Researcher: The target is a nucleotidyltransferase family protein from Paenibacillaceae: MNSVERLIEVLSRISHAIGNPSVPWVVGGSGGLLLQGIQLPAPPRDLDLYVDEQEAAIVHRALAAYAVDEPAYSSTGMYRSLLSHYRIENMDVELVSGFEVSAGEELYRTEVRDVLWPLGLKPAPGVGDYRVVPLAHELVFNMLREREDRLKLIAAAIAAEPKAALPAFEMLIARNRFSASFVSRLQSVLSCKDGES

The starting nanobody, numbered sequentially rather than by an antibody scheme, is: QVQLVETGGGLVQPGGSLKLSCAASGSVSSMNLAGWYRQAPGKQRELVATMPSDGDTYSEDSVKGRFTISRDNAKNTVYLQMNSLKPEDTAVYYCNALIVGKGLRFYWGQGTQVTVSS

Here is the predicted structure of the unmutated complex.
């Protein structure tokens, strides 16, 4: 069973356990990138799930049989969230609720119900109720945490289908009011072929 | 090559009005997220207002109620109507836009000076 098939199997079990398609939850991180066909140097070690803080308790209760801890507030360096952890089919699963990223003058507050879920990639019908976070989210997030290795891969995927990324970029930039310097950096990352020295 | 050009700046008395325009030219398939930024002497460039192609506009608190962003998609143009101008609004105003042309890219204009003084 390949890495994608394993992720889908675990996600199907999570979807079944939640059992409520009106609860918005999304897959991000390495797993989300792999599910979108981005080749990573190493297979994902864990599965990162995101919800808004108001859905954390519902999802935790649904996954209680797999839980290895209780939801706990975490504020480490640039990240702030309510975290909980699960072991499902020998995979480590992290639920990241109310995720915020601070870097310099930037504050990125994730909004799963209002932004990432509606703009997320749907799985095939009947596979599960999750969505995969838009590539625009992953580019912004990896810019904030300075993951240059990820930026090249994500930017290339966006360049292959630029109109598909457009709605998420519009929403994320408008709602998080990123600084002029961040927007200029984003321009540079997206325009590597059009670069002016 | 895509180029953004701001026009409409100038000298105006406190309480006055100006309308800035930002027109996109070149290989433009669509103008999408547009925004106005400003840079006052000795300060960093700051956000003033943004307008996605679909959804709510956003304005900074210091200009809310006085400045209105709008657009004409047929002309690939975005506007900033500035009313009740104050001396602290004095700055170079820059437009920025997310444009689909050959690819997806953000562009900055060269800026237009707005001076509010009695």
């Amino acid at each position: 069973m390949n890495s994608v098939e394993r992720l889908i199997e675990v996600l199907s079990r999570i979807s079944h356990a939640i059992g409520n398609p009106s609860v918005p939850w999304v897959v991000g991180g390495s797993g989300g990138l792999l599910l979108q066909g981005i080749q990573l140097p190493a297979p994902p070690r864990d599965l990162d799930l995101y919800v808004d803080e108001q859905e954390a308790a519902i999802v935790h209760r649904a996954l209680a049989a797999y839980a290895v801890d209780e939801p706990a507030y975490s504020s480490t360096g640039m990240y702030r969230s309510l975290l909980s952890h699960y072991r499902i089919e020998n995979m480590d699963v992290e639920l990241v609720s109310g995720f915020e990223v601070s870097a310099g003058e930037e504050l990125y507050r994730t909004e799963v119900r209002d932004v990432l879920w509606p703009l997320g990639l749907k799985p095939a019908p009947g596979v599960g109720d999750y969505r995969v976070v838009p590539l625009a989210h992953e580019l912004v997030f990896n810019m904030l945490r300075e993951r240059e290795d990820r930026l090249k891969l994500i930017a290339a995927a966006i360049a292959a289908e630029p109109k598909a990324a457009l709605p998420a970029f519009e929403m994320l930039i408008a709602r998080n009011r990123f600084s002029a310097s961040f927007v200029s950096r984003l321009q540079s990352v997206l325009s590597c072929k059009d670069g002016e020295s | 090559q895509v180029q953004l050009v701001e026009t409409g700046g100038g000298l105006v008395q406190p309480g006055g009005s100006l309308k800035l325009s930002c027109a996109a030219s070149g290989s433009v398939s669509s103008m999408n997220l547009a925004g106005w930024y400003r840079q006052a002497p000795g300060k960093q460039r700051e956000l003033v207002a943004t307008m996605p192609s679909d959804g709510d506009t956003y304005s900074e608190d210091s200009v809310k109620g006085r400045f209105t962003i709008s657009r004409d998609n047929a002309k690939n143009t975005v506007y900033l109507q500035m009313n009740s101008l104050k001396p602290e609004d004095t700055a170079v105003y820059y437009c920025n836009a997310l444009i689909v042309g050959k690819g997806l890219r953000f562009y900055w204009g060269q800026g237009t000076q707005v001076t509010v003084s009695s």

Modeller: All structures and outcomes here are computed predictions, untested by experiment.

Researcher: In the first trial, is the binder with Leu33Asp, Ser59Glu and Phe106Trp a downgrade?

Modeller: Yes, a large predicted downgrade, so the starting design remains the parent. Its Leu33, in CDR1, rests against target Glu170 and Ile173, and its Phe106, in CDR3, covers target Ile173, Val183, Leu186, Gln187 and Leu190. The variant has no reliable pose. Charge or extra bulk may suit this mostly hydrophobic surface poorly.

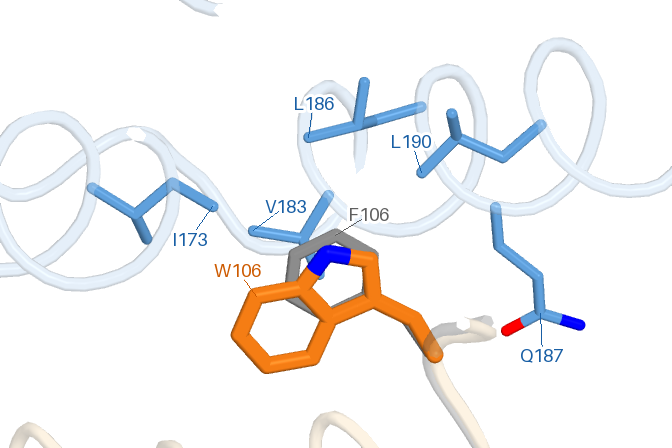
Phe106Trp overlaid on the parent's pose near target Ile173 and Leu186, with the old side chain gray, the new orange and target residues blue. Only one of the repeated predictions is pictured each time, with dashes for its possible hydrogen bonds; the text counts only contacts that most of the models share.

Researcher: Does binding drop with Leu33Asn and Pro52Trp?

Modeller: Yes, predicted binding drops sharply, and the binder cannot be placed confidently. Asparagine probably sacrifices leucine's hydrophobic packing, while tryptophan may crowd the spot where CDR2's Pro52 grazes target Glu170.

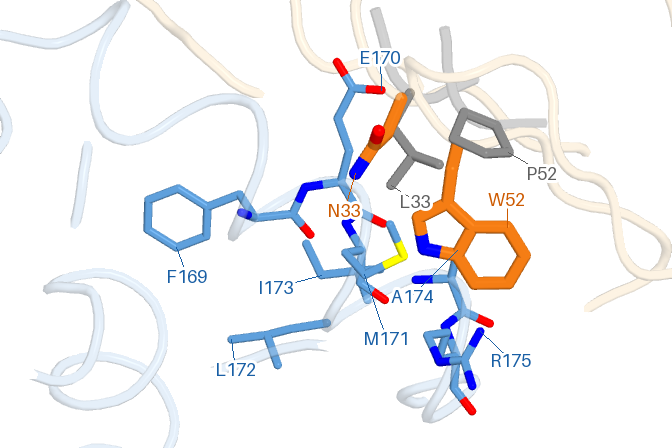
Pro52Trp and Leu33Asn overlaid on the parent's pose near target Glu170, Ile173 and Ala174.

Researcher: Do Leu33Gln and Leu104Trp make a weaker binder?

Modeller: Yes, far weaker in the prediction, with no dependable pose. The parent's Leu104, in CDR3, lies against target Phe169. One packing leucine turns polar and the other bulky, and either change could be responsible.

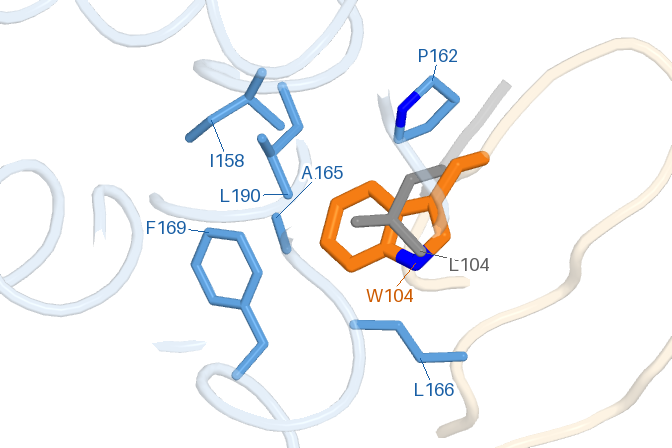
Leu104Trp overlaid on the parent's pose near target Leu166 and Phe169.

Researcher: Are Ser53Lys, Asn96Trp and Phe106Gln likely to hurt the interaction?

Modeller: Yes, they are expected to hurt it badly. Binder Ser53 hydrogen-bonds to target Glu170, and binder Asn96 skims target Val183. The variant's placement is uncertain, but it lacks both the serine hydroxyl and the hydrophobic ring at 106.

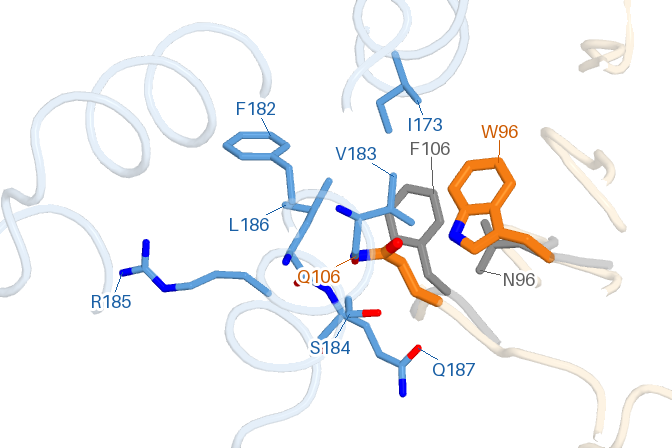
Phe106Gln and Asn96Trp overlaid on the parent's pose near target Val183, Leu186 and Gln187.

Researcher: Should Ser59Arg with Phe106Asn count as a downgrade?

Modeller: Yes, a severe computed downgrade, without a trustworthy pose. Binder Ser59 sits at the edge of target Arg177, so arginine might be repelled, and asparagine is probably too small and polar to replace the ring.

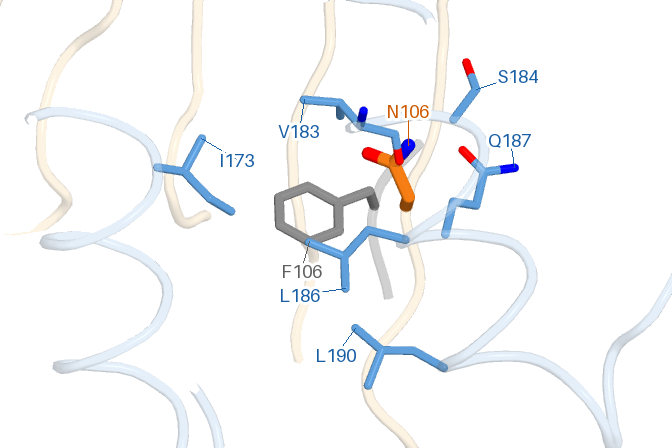
Phe106Asn overlaid on the parent's pose near target Val183, Leu186 and Leu190.

Researcher: Judge Asp54Asn, Tyr58Asp and Leu104Asn: does binding drop?

Modeller: Yes, modelled binding drops steeply, and no clear pose emerges. Binder Asp54 hardly meets the target, but CDR2's Tyr58 leans on target Ala174 and Arg177 and hydrogen-bonds to Arg175. Removing that tyrosine and the leucine at 104 plausibly costs the most.

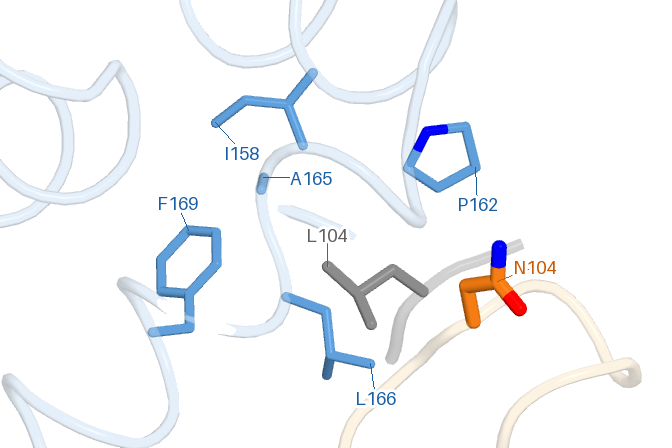
Leu104Asn overlaid on the parent's pose near target Leu166 and Phe169.

Researcher: Is the binder weaker with Leu33Phe, Leu104Phe and Arg105Ile?

Modeller: Yes, it is predicted to be much weaker, with its position unresolved. Both leucine sites stay hydrophobic, so shape may matter too. However, binder Arg105, which brushes target Gln187, Ser191 and Asp194, also loses its charge.

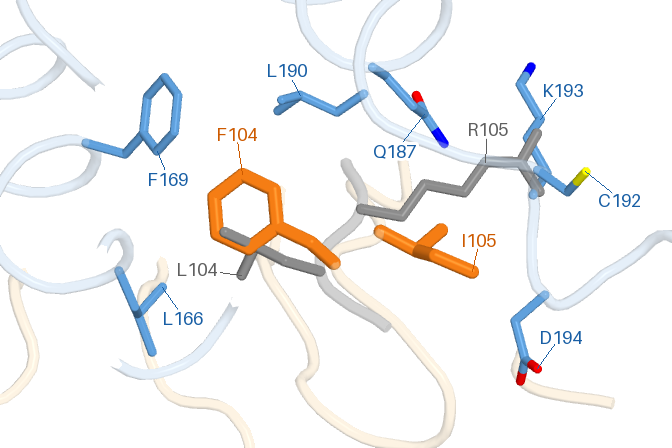
Leu104Phe and Arg105Ile with target Phe169, Gln187 and Asp194.

Researcher: Is Asn32Arg alone likely to hurt?

Modeller: Yes, the predicted harm is large. Like the asparagine, this CDR1 arginine contacts target Leu166 and Glu170, and it adds a salt bridge to Glu170. The contacts don't explain the loss, but a new salt bridge evidently guarantees nothing.

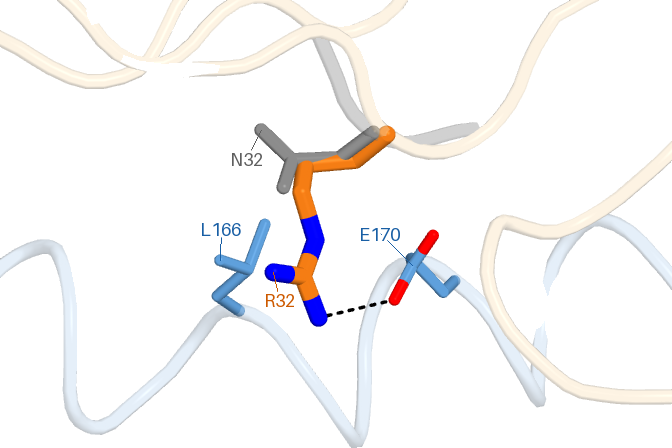
Asn32Arg with target Leu166 and Glu170.

Researcher: Are Ser29Asp, Pro52Leu and Tyr58Phe a downgrade from the parent?

Modeller: Yes, a predicted downgrade. Binder Asp29 only grazes target Lys163, while Leu52 settles against target Glu170. Binder Phe58 keeps target Ala174 but loses the hydrogen bond to Arg175, and both it and binder Leu47 lose their packing against target Arg177. The missing hydroxyl may contribute.

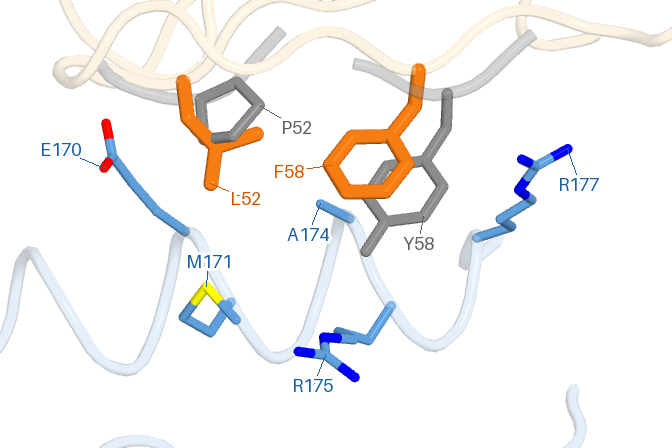
Tyr58Phe and Pro52Leu with target Glu170, Ala174, Arg175 and Arg177.

Researcher: Does binding fall with Leu98Ser and Arg105Gln?

Modeller: Yes, computed binding falls a long way, and the starting design is still the parent. Its Leu98, in CDR3, meets target Leu166, a hydrophobic contact that serine is unlikely to replace. Without a reliable pose, the effect of losing the arginine is unclear.

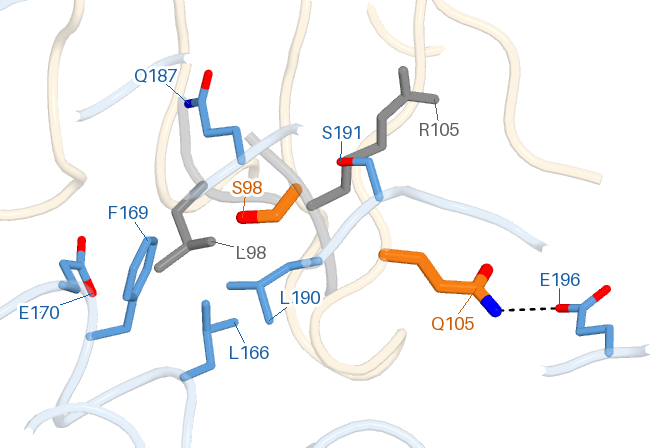
Arg105Gln and Leu98Ser with target Leu166, Gln187 and Ser191.

Researcher: Do Ser59Asn and Phe106Leu weaken the binder?

Modeller: No, it is predicted to be stronger, and becomes the parent. Binder Leu106 gives up target Ile173 and Leu190, keeps Val183, Leu186 and Gln187, and gains a backbone hydrogen bond to Gln187. Binder Asn59, like the serine, only skims target Arg177. Binder Pro52, Val100 and Leu104 newly reach target Ala174, Pro162 and Ile158, respectively. A smaller hydrophobic residue may let the loops settle better, though neither substitution is isolated.

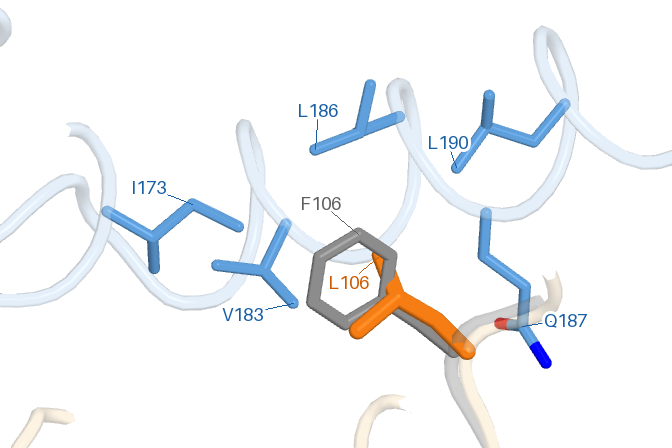
Phe106Leu with target Ile173, Val183, Leu186, Gln187 and Leu190.

Researcher: Would Asn32Gly with Gly103Val hurt the interaction?

Modeller: Yes, considerably, by prediction. Binder Gly32 loses most of asparagine's contact with target Leu166, while Val103, like the glycine, merely brushes target Pro162. Binder Pro52, Leu104 and Trp108 lose packing against target Ala174, Ile158 and Val183. Valine may restrict the CDR3 turn.

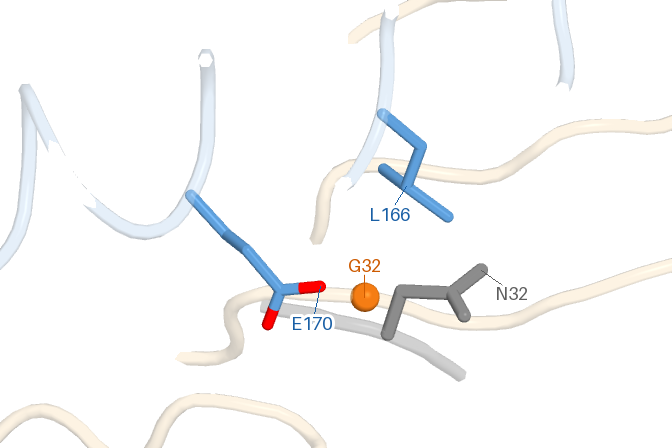
Asn32Gly with target Leu166 and Glu170.

Researcher: Is Pro52Leu with the reversion Leu106Phe a downgrade?

Modeller: Yes, a large modelled downgrade. Binder Leu52 keeps proline's contacts with target Glu170 and Ala174. Binder Phe106 regains target Ile173 and Leu190 and retains the backbone bond to Gln187, so the contacts leave this result unexplained.

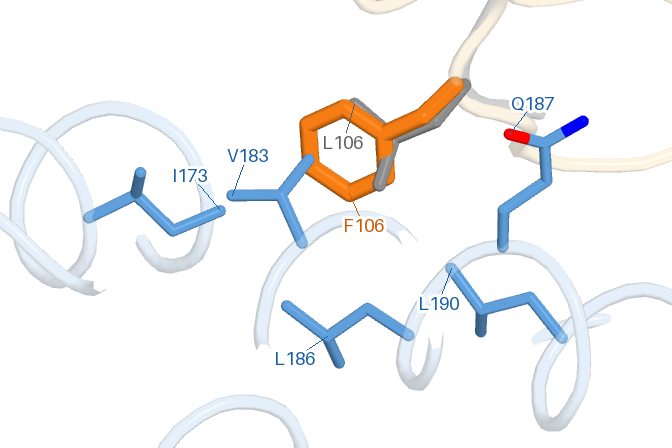
Leu106Phe with target Ile173, Gln187 and Leu190.

Researcher: Judge Asn59Trp: does binding drop?

Modeller: No, predicted binding climbs, and this becomes the parent. The asparagine grazes target Arg177, whereas tryptophan has no steady target contact. Binder Pro52, Asn96 and Leu98 gain packing against target Met171, Val183 and Glu170, respectively, suggesting an indirect effect on how the binder sits.

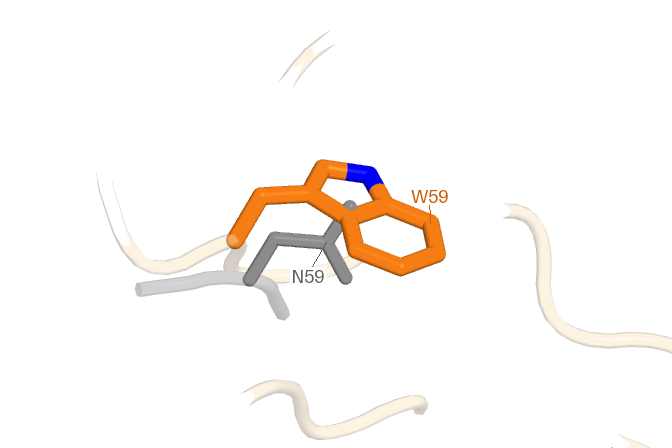
Asn59Trp, with no target residue close enough to be drawn.

Researcher: Do Ser30Ile and Pro52Leu make it weaker?

Modeller: Yes, far weaker as computed, with no convincing pose. Binder Ser30 scarcely reaches target Leu166, but Pro52 now nestles against target Glu170, Met171 and Ala174. Every trial replacing this proline fares worse, always alongside other substitutions, so its compact, rigid ring may support CDR2.

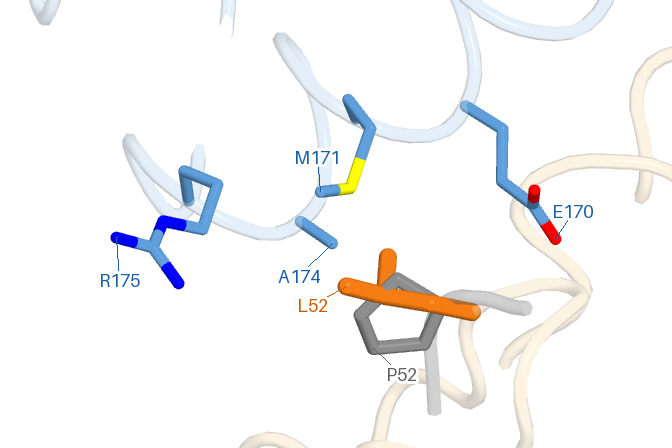
Pro52Leu overlaid on the parent's pose near target Glu170, Met171 and Ala174.

Researcher: Are Asn32Gly, Val100Leu and Lys102Gly likely to hurt?

Modeller: No, they are expected to help, and all three pass into the parent. Binder Gly32 gives up packing and a hydrogen bond to target Glu170, but neighbouring Leu33 gains a backbone bond to it and packs against target Glu170 and Ile173. Binder Leu100 keeps target Pro162 and Lys163 but loses Leu166, and binder Gly102 sheds only marginal contacts. Binder Ala34, Thr50 and Pro52 also lose some packing. Glycine may let CDR1 reseat, although Asn32Gly fares badly alongside Gly103Val, so the credit belongs to the combination.

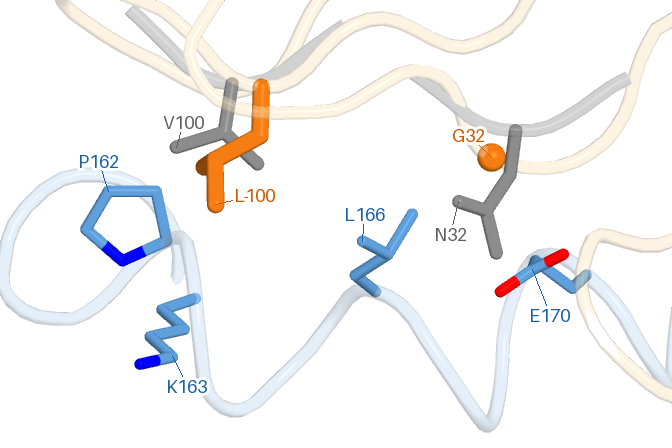
Val100Leu and Asn32Gly with target Pro162, Lys163, Leu166 and Glu170.

Researcher: Should Ser53His, Tyr58Asn and Tyr107Gly be considered a downgrade?

Modeller: Yes, a major predicted downgrade. Binder His53 keeps the backbone bond to target Glu170 but loses serine's other hydrogen bond. Binder Asn58 trades tyrosine's packing and its bond to target Arg175 for a bond to target Ala174's backbone. Binder position 107 still just grazes target Gln187, while Arg105 loses packing against target Ser191. The CDR2 losses plausibly matter most.

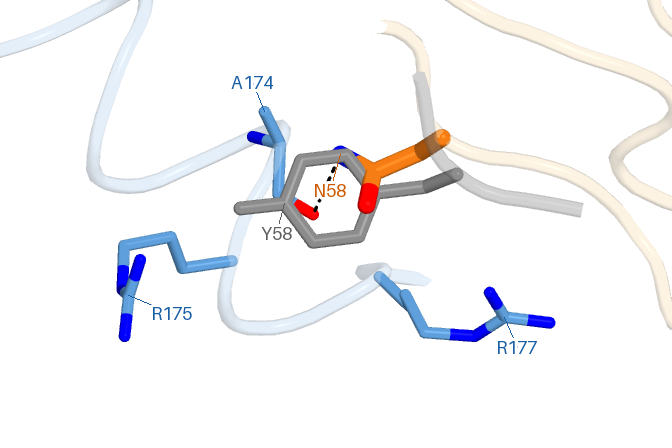
Tyr58Asn with target Ala174, Arg175 and Arg177.

Researcher: Does binding drop with Asn96Ser and Leu106Glu?

Modeller: Yes, predicted binding drops heavily, leaving no credible pose. Binder Asn96 has little contact with target Val183, so the likelier cause is glutamate's charge facing hydrophobic target Val183 and Leu186.

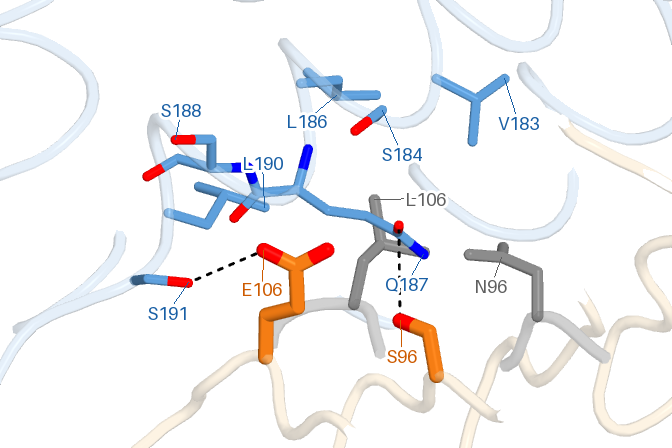
Leu106Glu and Asn96Ser overlaid on the parent's pose near target Val183, Leu186 and Gln187.

Researcher: Which design is best overall?

Modeller: The one carrying Asn32Gly, Ser59Trp, Val100Leu, Lys102Gly and Phe106Leu. It has a confidently modelled interface and is predicted to bind far better than the start: QVQLVETGGGLVQPGGSLKLSCAASGSVSSMGLAGWYRQAPGKQRELVATMPSDGDTYWEDSVKGRFTISRDNAKNTVYLQMNSLKPEDTAVYYCNALILGGGLRLYWGQGTQVTVSS

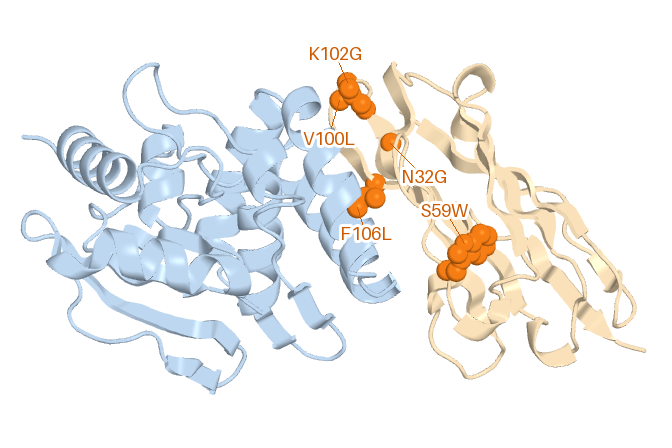
The final complex, with the target pale blue, the binder pale orange and side chains that differ from the start as orange spheres.

Researcher: What does this target want from a binder?

Modeller: The predictions favor medium-sized hydrophobic side chains along its helices. Binder Leu33 covers target Ile173, Leu98 and Leu104 cover target Leu166 and Phe169, Leu100 meets target Pro162, and Leu106 meets target Val183 and Leu186. Framework Tyr37, Arg45 and Trp108 gather around target Ala180.

Polar contacts complete the interface. Target Glu170 bonds to binder Ser53 and Leu33's backbone, target Arg175 to binder Tyr58, target Ser184 to binder Trp108, and target Gln187 to binder Leu106's backbone. Target Asp194 forms a salt bridge with binder Arg105.

On the binder, the predictions also favor proline at 52 and tryptophan at 59. They disfavor arginine at 32, polar or aromatic replacements for the leucines at 33, 104 and 106, and losing the hydroxyls at 53 and 58. Only Asn32Arg and Asn59Trp appear alone, so the other preferences are inferred from combined substitutions.